The target is a bacterial transcriptional regulator of the HxlR family, with this sequence: MACPTRELLDRVGSKWTVMIVLLLADLGERRFGELRRRMPGVSQKMLTQTLRQLQDDGLVSRRVEPSSPPAVHYELTRLGGTLVGPLRALKQWAEDNMTQVKAAGGSA

We start from a 66-residue minibinder: SSESVPYIMNLLGVAQPDLEEELRRELREVGASSEQSRAVIRQFRRIVQDFREFVRNYLKSLEDSQ

A model of the two together, with the target as the first chain:
Amino acid sequence: MACPTRELLDRVGSKWTVMIVLLLADLGERRFGELRRRMPGVSQKMLTQTLRQLQDDGLVSRRVEPSSPPAVHYELTRLGGTLVGPLRALKQWAEDNMTQVKAAGGSA
Amino acid sequence: SSESVPYIMNLLGVAQPDLEEELRRELREVGASSEQSRAVIRQFRRIVQDFREFVRNYLKSLEDSQ
Repeated sequence: MACPTRELLDRVGSKWTVMIVLLLADLGERRFGELRRRMPGVSQKMLTQTLRQLQDDGLVSRRVEPSSPPAVHYELTRLGGTLVGPLRALKQWAEDNMTQVKAAGGSA
Repeated sequence: SSESVPYIMNLLGVAQPDLEEELRRELREVGASSEQSRAVIRQFRRIVQDFREFVRNYLKSLEDSQ
């Protein structure tokens, strides 16, 4: 069954997971709005769903700051942190090899 | 170009086991349970699958534009 829309949706879901993990690794604990502003194109619904999934899997923790009004923060758990190194390595590998492909294609 | 695409995709297939080994090492270091480890590895594999698709499509577009 060929379903391009389904494949696209799957890629979008994983994209937001990767962005959240790496943003929290780079910036530390962040409010929902701060994450959304740094993720162009993500809808509020998608960000909420992705954060809930990450929280349910124990990869992200949610903290309510007792302020007026209360502020909700997200950060990586220790378990979520295990993904940072492998994801950075995967991203670096892709960037290195994409540069080599562009160079080889141009010389061919 | 056509040689580069199969080569790059093959390298990703070779790299994934090494990345998964690194992930398993990290999981042991933080004391993850078997259930936690399986969930994290499954999530990583899903991400790698999407990454493969993105790279394939990107390389294809380069070939079509050149």

Every complex here is a computer model, and every binding outcome is a prediction drawn from it, with nothing measured.

The binder lays two helices across a mostly helical surface. Its first helix runs from the target's V101 and W93, past P86, to T82 and R78. Its second returns alongside, setting V40, F44, I47 and F51 against the target's L79, L83, L87 and L90, while the binder's D50 hydrogen-bonds to the target's S14. Each step is compared with the reference, the best design so far.

Is V55S, in the binder's second helix, deleterious to binding? No, it is predicted to be neutral. The valine only brushes the target's M98, and serine brushes W93 and M98, so there seems to be little packing to lose. The binder's I8 slips off the target's V101, and the starting design stays the reference.

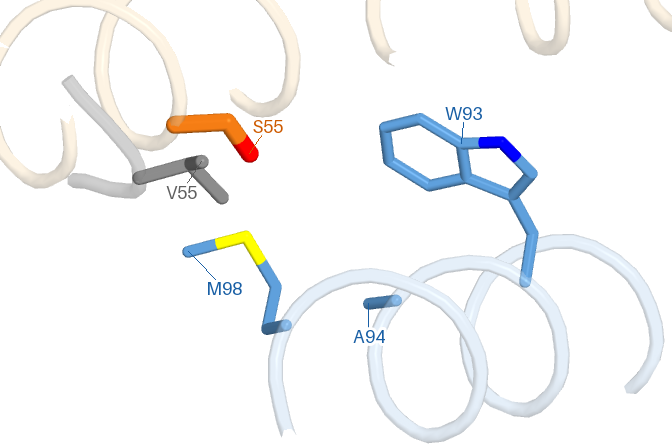
V55S beside the target's W93, A94 and M98, with the old side chain gray, the new one orange and target residues blue. These views use one predicted model apiece and draw its polar contacts as dashes; the text goes by what most predictions agree on, which may be fewer bonds.

Is the variant with A15G, L23F and D50E a weaker or stronger partner? Far weaker, the model suggests, and it finds no reliable binding arrangement. In the reference, A15 grazes the target's W93, L23 rests on T82, L83 and P86, and D50 bonds to S14. Glycine may loosen the helix, phenylalanine may crowd its site, or glutamate may overreach; we cannot separate these.

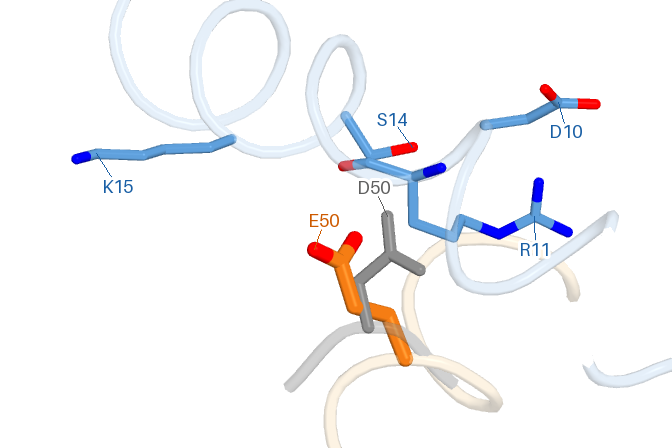
D50E with the target's D10, R11, S14 and K15.

If the I47L variant were made, would it lose grip on the target? Yes, its predicted grip would loosen greatly. In the second helix, isoleucine meets the target's S14, V18 and L87; leucine keeps S14 and L87 but trades V18 for T17. The two are isomers, so branching probably matters, though this small shift hardly explains so large a loss.

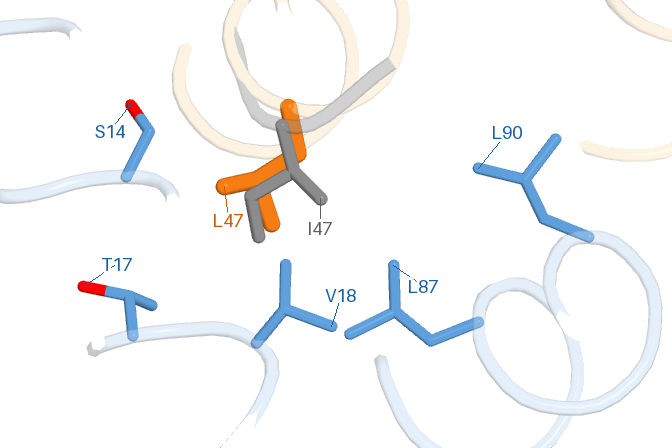
I47L among the target's S14, T17, V18, L87 and L90.

Are L23F, E29N and D50E together deleterious? Yes, severely so in the prediction, with no dependable placement of the binder. E29 only skims the target's R78 in the reference. L23F and D50E recur from the earlier combination, so suspicion falls on them, although neither is tested alone.

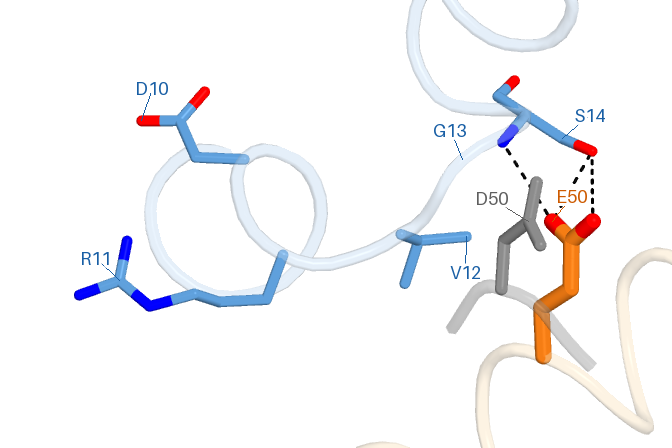
D50E near the target's D10, R11, G13 and S14.

Is the binder's L59E variant a weaker or stronger partner? Apparently neither, by the prediction. Late in the second helix, leucine leans on the target's V101, whereas glutamate finds no lasting contact. The binder's Y58 also leaves the target's M98, while F51 gains W93. This edge contact seems dispensable, and the reference stands.

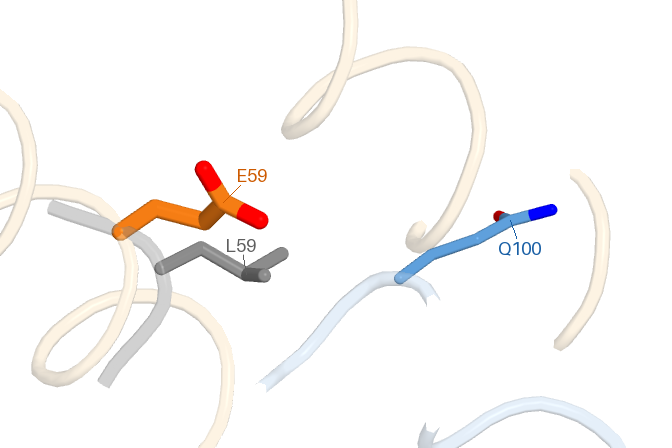
The binder's L59E near the target's Q100, with the old binder laid onto the new pose.

With E26S, V30I and D50N, would the binder lose grip? No, its modelled grip would tighten. In the first helix, S26 keeps the contact with the target's T82, and the larger I30 adds L79 to R78 and T82. N50 retains the hydrogen bond to the target's S14, adds one to the backbone of D10 and lies against R11. Unlike aspartate, asparagine can donate a hydrogen bond, which plausibly suits that backbone.

Elsewhere, the binder's L19, E22 and F51 gain the target's P86, G85 and W93, respectively. No single change can claim the credit, and all three pass into the new reference.

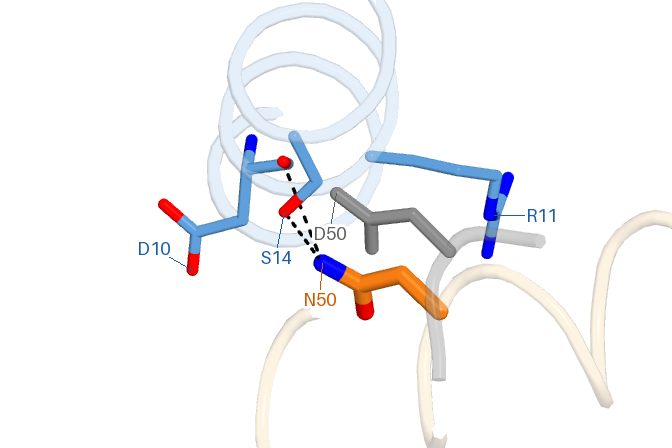
D50N with the target's D10, R11 and S14.

Is the combination of I8T, F44E and F51N deleterious? Yes, it is predicted to be very damaging, and no convincing complex forms. In the reference, I8 touches the target's W93, F44 covers L83, P86 and L87, and F51 covers L90, W93 and A94. Polar or charged replacements probably serve this oily surface poorly, though their separate costs are unknown.

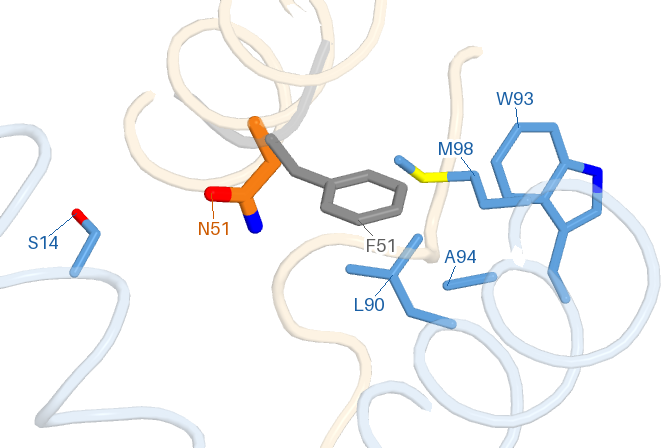
F51N near the target's L90, W93, A94 and M98, with the variant laid onto the earlier design's pose.

Is the variant with E22W, I30T and V40M weaker or stronger? Much weaker, it appears from the model. W22 meets the target's G85 and P86 just as glutamate does. T30 keeps R78 but gives up L79 and T82, while M40 adds the target's L59 to L79 and L83.

The binder's Y58 gains a hydrogen bond to the target's K102, but L19, Q36 and I47 lose P86, L79 and V18, respectively. Thinner packing around the target's L79 may contribute, but no change is isolated.

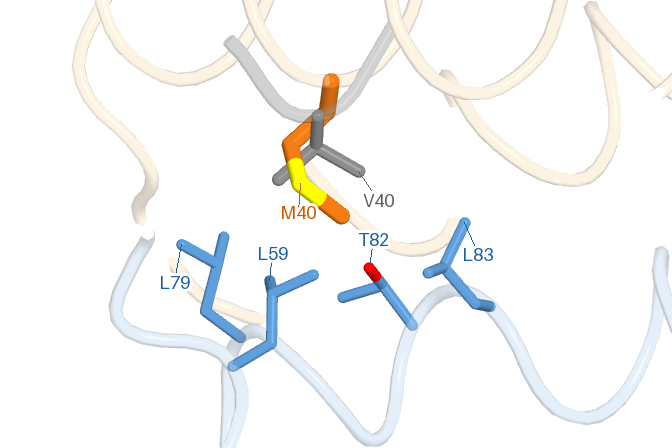
V40M among the target's L59, L79, T82 and L83.

If F51Y were made, would the binder lose grip? No, its grip is expected to tighten. The ring stays on the target's L90 and A94 and exchanges W93 for V18. The first helix adjusts too: I8 forms a backbone hydrogen bond with the target's W93, M9 settles against W93, and L12 reaches L90. Meanwhile the binder's L11 loses W93 and I47 loses V18.

The added hydroxyl has no evident hydrogen-bond partner on the target, so the benefit may come from this repacking. Y51 joins the reference.

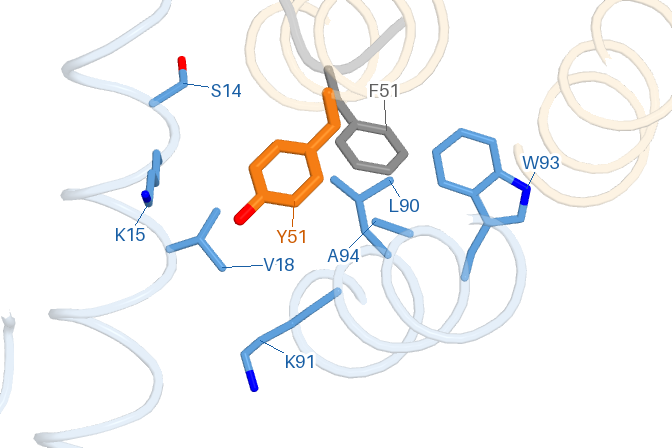
F51Y among the target's V18, L90, W93 and A94.

Are I8V, L12F and E53R together deleterious? Yes, the model finds them deleterious. V8 still touches the target's W93 and N97 but lacks the backbone hydrogen bond. F12 meets L90 and W93, as leucine does. E53 has no regular partner, and R53 merely grazes the target's R11. The binder's L19 also leaves the target's P86, hinting that the first helix sits less well.

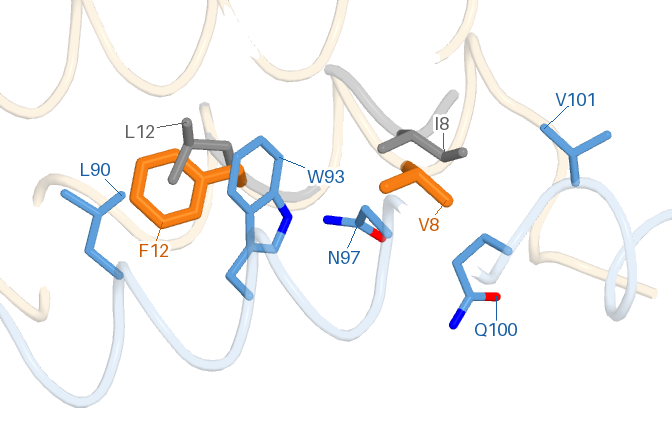
I8V and L12F with the target's L90, W93, N97 and V101.

Is the S4R variant a weaker or stronger partner? Neither, as far as the prediction can tell. Near the start of the first helix, serine makes no sustained contact, and arginine only just reaches the target's V101. The position seems too peripheral to matter, and we keep the reference.

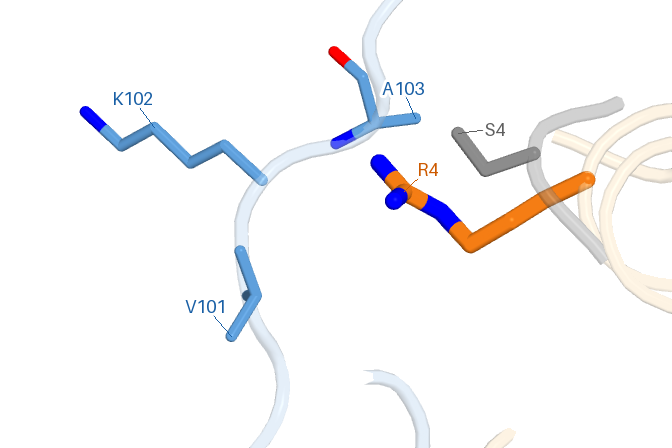
S4R near the target's V101, K102 and A103.

Would the binder lose grip with its own L59P? Yes, the computed grip loosens. The contact with the target's V101 disappears, but glutamate loses that too without penalty, so proline's tendency to disrupt helices is the likelier cause. Although the binder's L23 gains the target's P86, the I8 backbone bond and M9 contact with W93 vanish, as does L12's contact with L90.

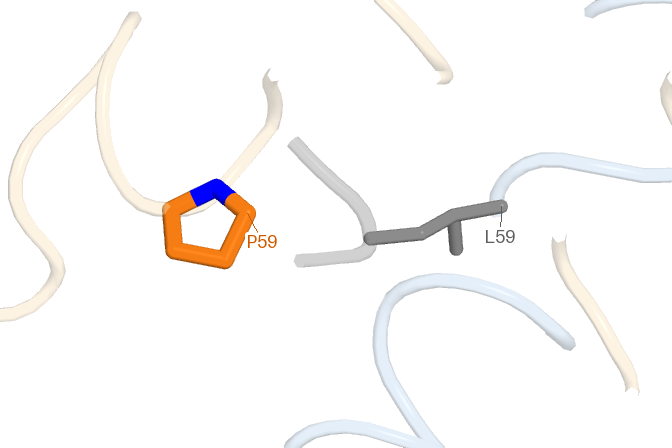
The binder's L59P, with the old binder laid onto the new pose and no target residue close enough to draw.

Is the combination of L23Y, S26T and N50L deleterious? Yes, heavily so by prediction, leaving no trustworthy docking. In the reference, L23 lies on the target's T82 and L83, and S26 on T82. Leucine cannot supply N50's side-chain hydrogen bonds to the target's D10 and S14, and a ring at 23 may again be too bulky. Either could be responsible, as could the threonine.

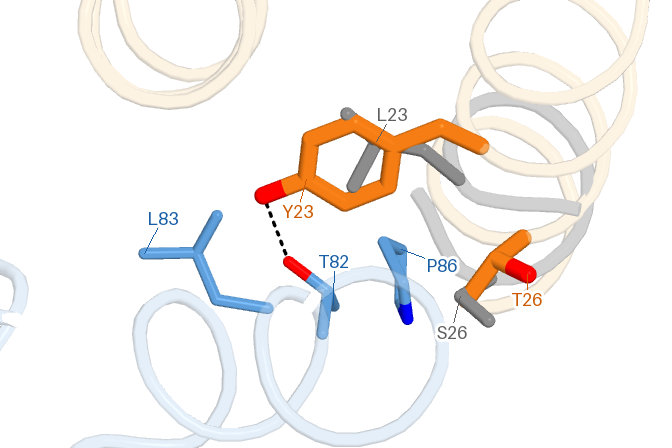
L23Y and S26T beside the target's T82, L83 and P86.

Is the V40P variant weaker or stronger? Weaker, the model indicates. Proline keeps valine's contacts with the target's L79 and L83 and adds the target's L59. The binder's A39 and R42 engage the target's D57, the latter through a salt bridge, and I8 reaches V101.

Yet the I8 backbone bond and M9 contact with the target's W93 are lost, along with L12's contact with L90. Proline probably distorts the second helix, with effects felt across the interface.

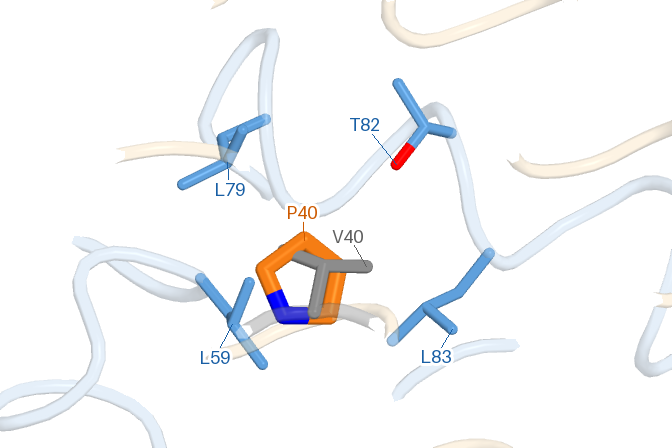
V40P among the target's L59, L79, T82 and L83.

With L12F alone, would the binder lose grip? Yes, its predicted hold would slacken. Phenylalanine touches the same target residues, L90 and W93, but the hydrogen bonds from I8 to the target's W93 and from N50 to the D10 backbone disappear. The binder's V48 also leaves the target's L90. The larger ring seems to wedge its neighbors away.

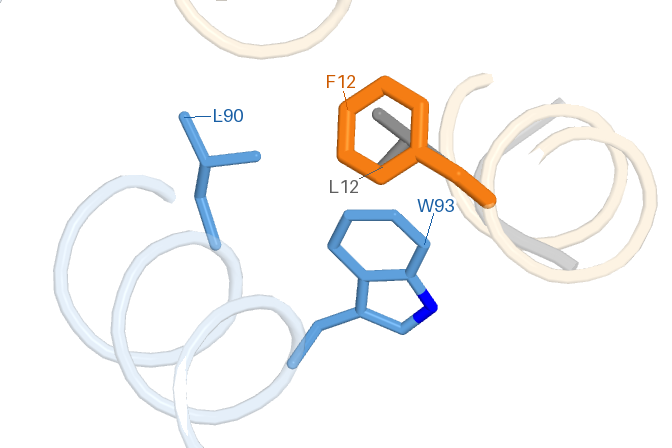
L12F against the target's L90 and W93.

Is I8V alone deleterious? No, it is computed to be neutral. Valine preserves the packing on the target's W93 and N97 and the backbone bond to W93. This points toward L12F as a cause of the loss when both accompany E53R. The reference keeps I8.

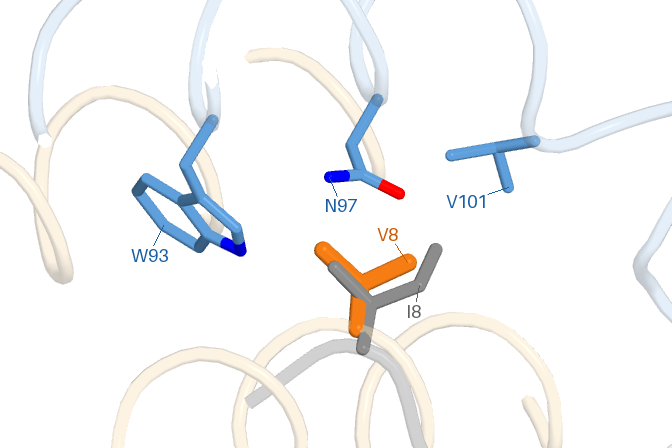
I8V beside the target's W93, N97 and V101.

Is the variant with L12F, N50A and Y58F weaker or stronger? Weaker, it appears in the model. F12 no longer holds the target's L90 or W93, and A50 only brushes S14, without asparagine's hydrogen bonds. F58 stays on the target's M98. The I8 backbone bond goes, and the binder's L19 and V48 leave the target's P86 and L90. Since L12F alone is unfavorable, we cannot assign a cost to the other changes.

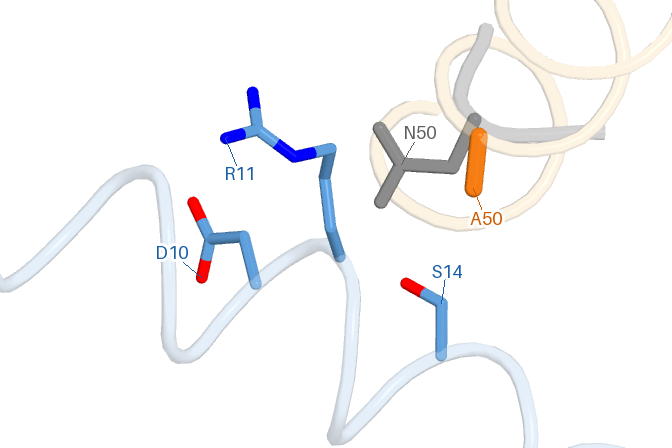
N50A with the target's D10, R11 and S14.

If V55M were made, would the binder lose grip? No, its predicted grip stays about the same. Methionine lies on the target's W93, A94 and M98 just as valine now does. Together with the earlier serine, this suggests a tolerant position, and the reference is unchanged.

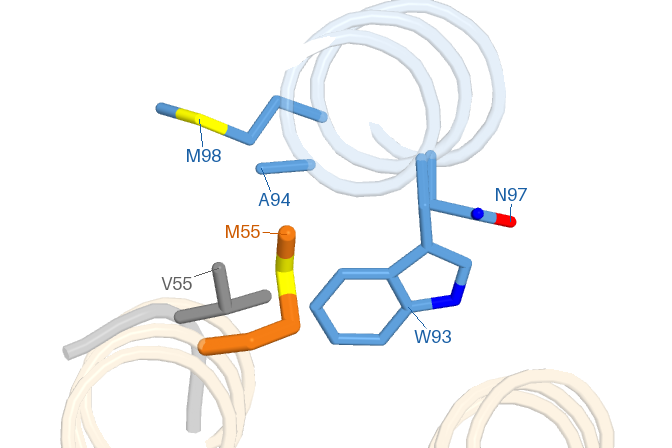
V55M beside the target's W93, A94, N97 and M98.

The best design therefore carries E26S, V30I, D50N and F51Y, and is predicted to bind better than the start, with a confidently modelled interface: SSESVPYIMNLLGVAQPDLEEELRRSLREIGASSEQSRAVIRQFRRIVQNYREFVRNYLKSLEDSQ

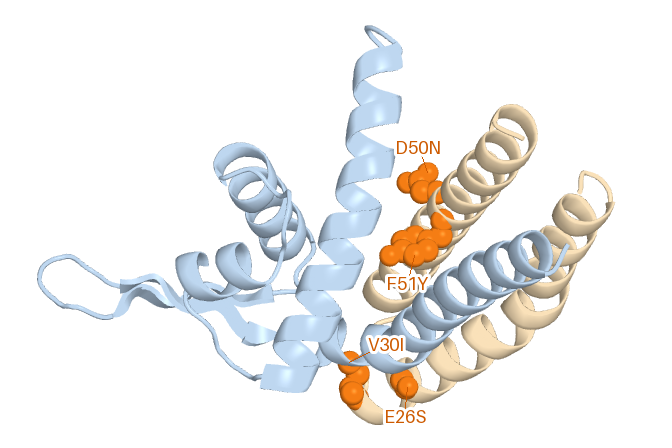
The final complex, with the target pale blue, the binder pale orange and side chains that differ from the start as orange spheres.

So what does this target want? The predictions favor well-fitted hydrophobic side chains along its stripe from L79 to A94: the binder's L23, I30, V40, F44 and I47, with tyrosine at 51. Around the target's W93 they favor isoleucine or valine at binder position 8 and leucine at 12. At 50 they favor asparagine, bonding to the target's S14 and D10 backbone, although its benefit is seen only together with S26 and I30.

Binder positions 4, 55 and 59 allow some freedom. The predictions argue against proline at 40 or 59, phenylalanine at 12 and leucine at 47. Less certainly, since these come only in combinations, they discourage aromatic rings at 23 and stripping the hydrophobic rings from 44 and 51.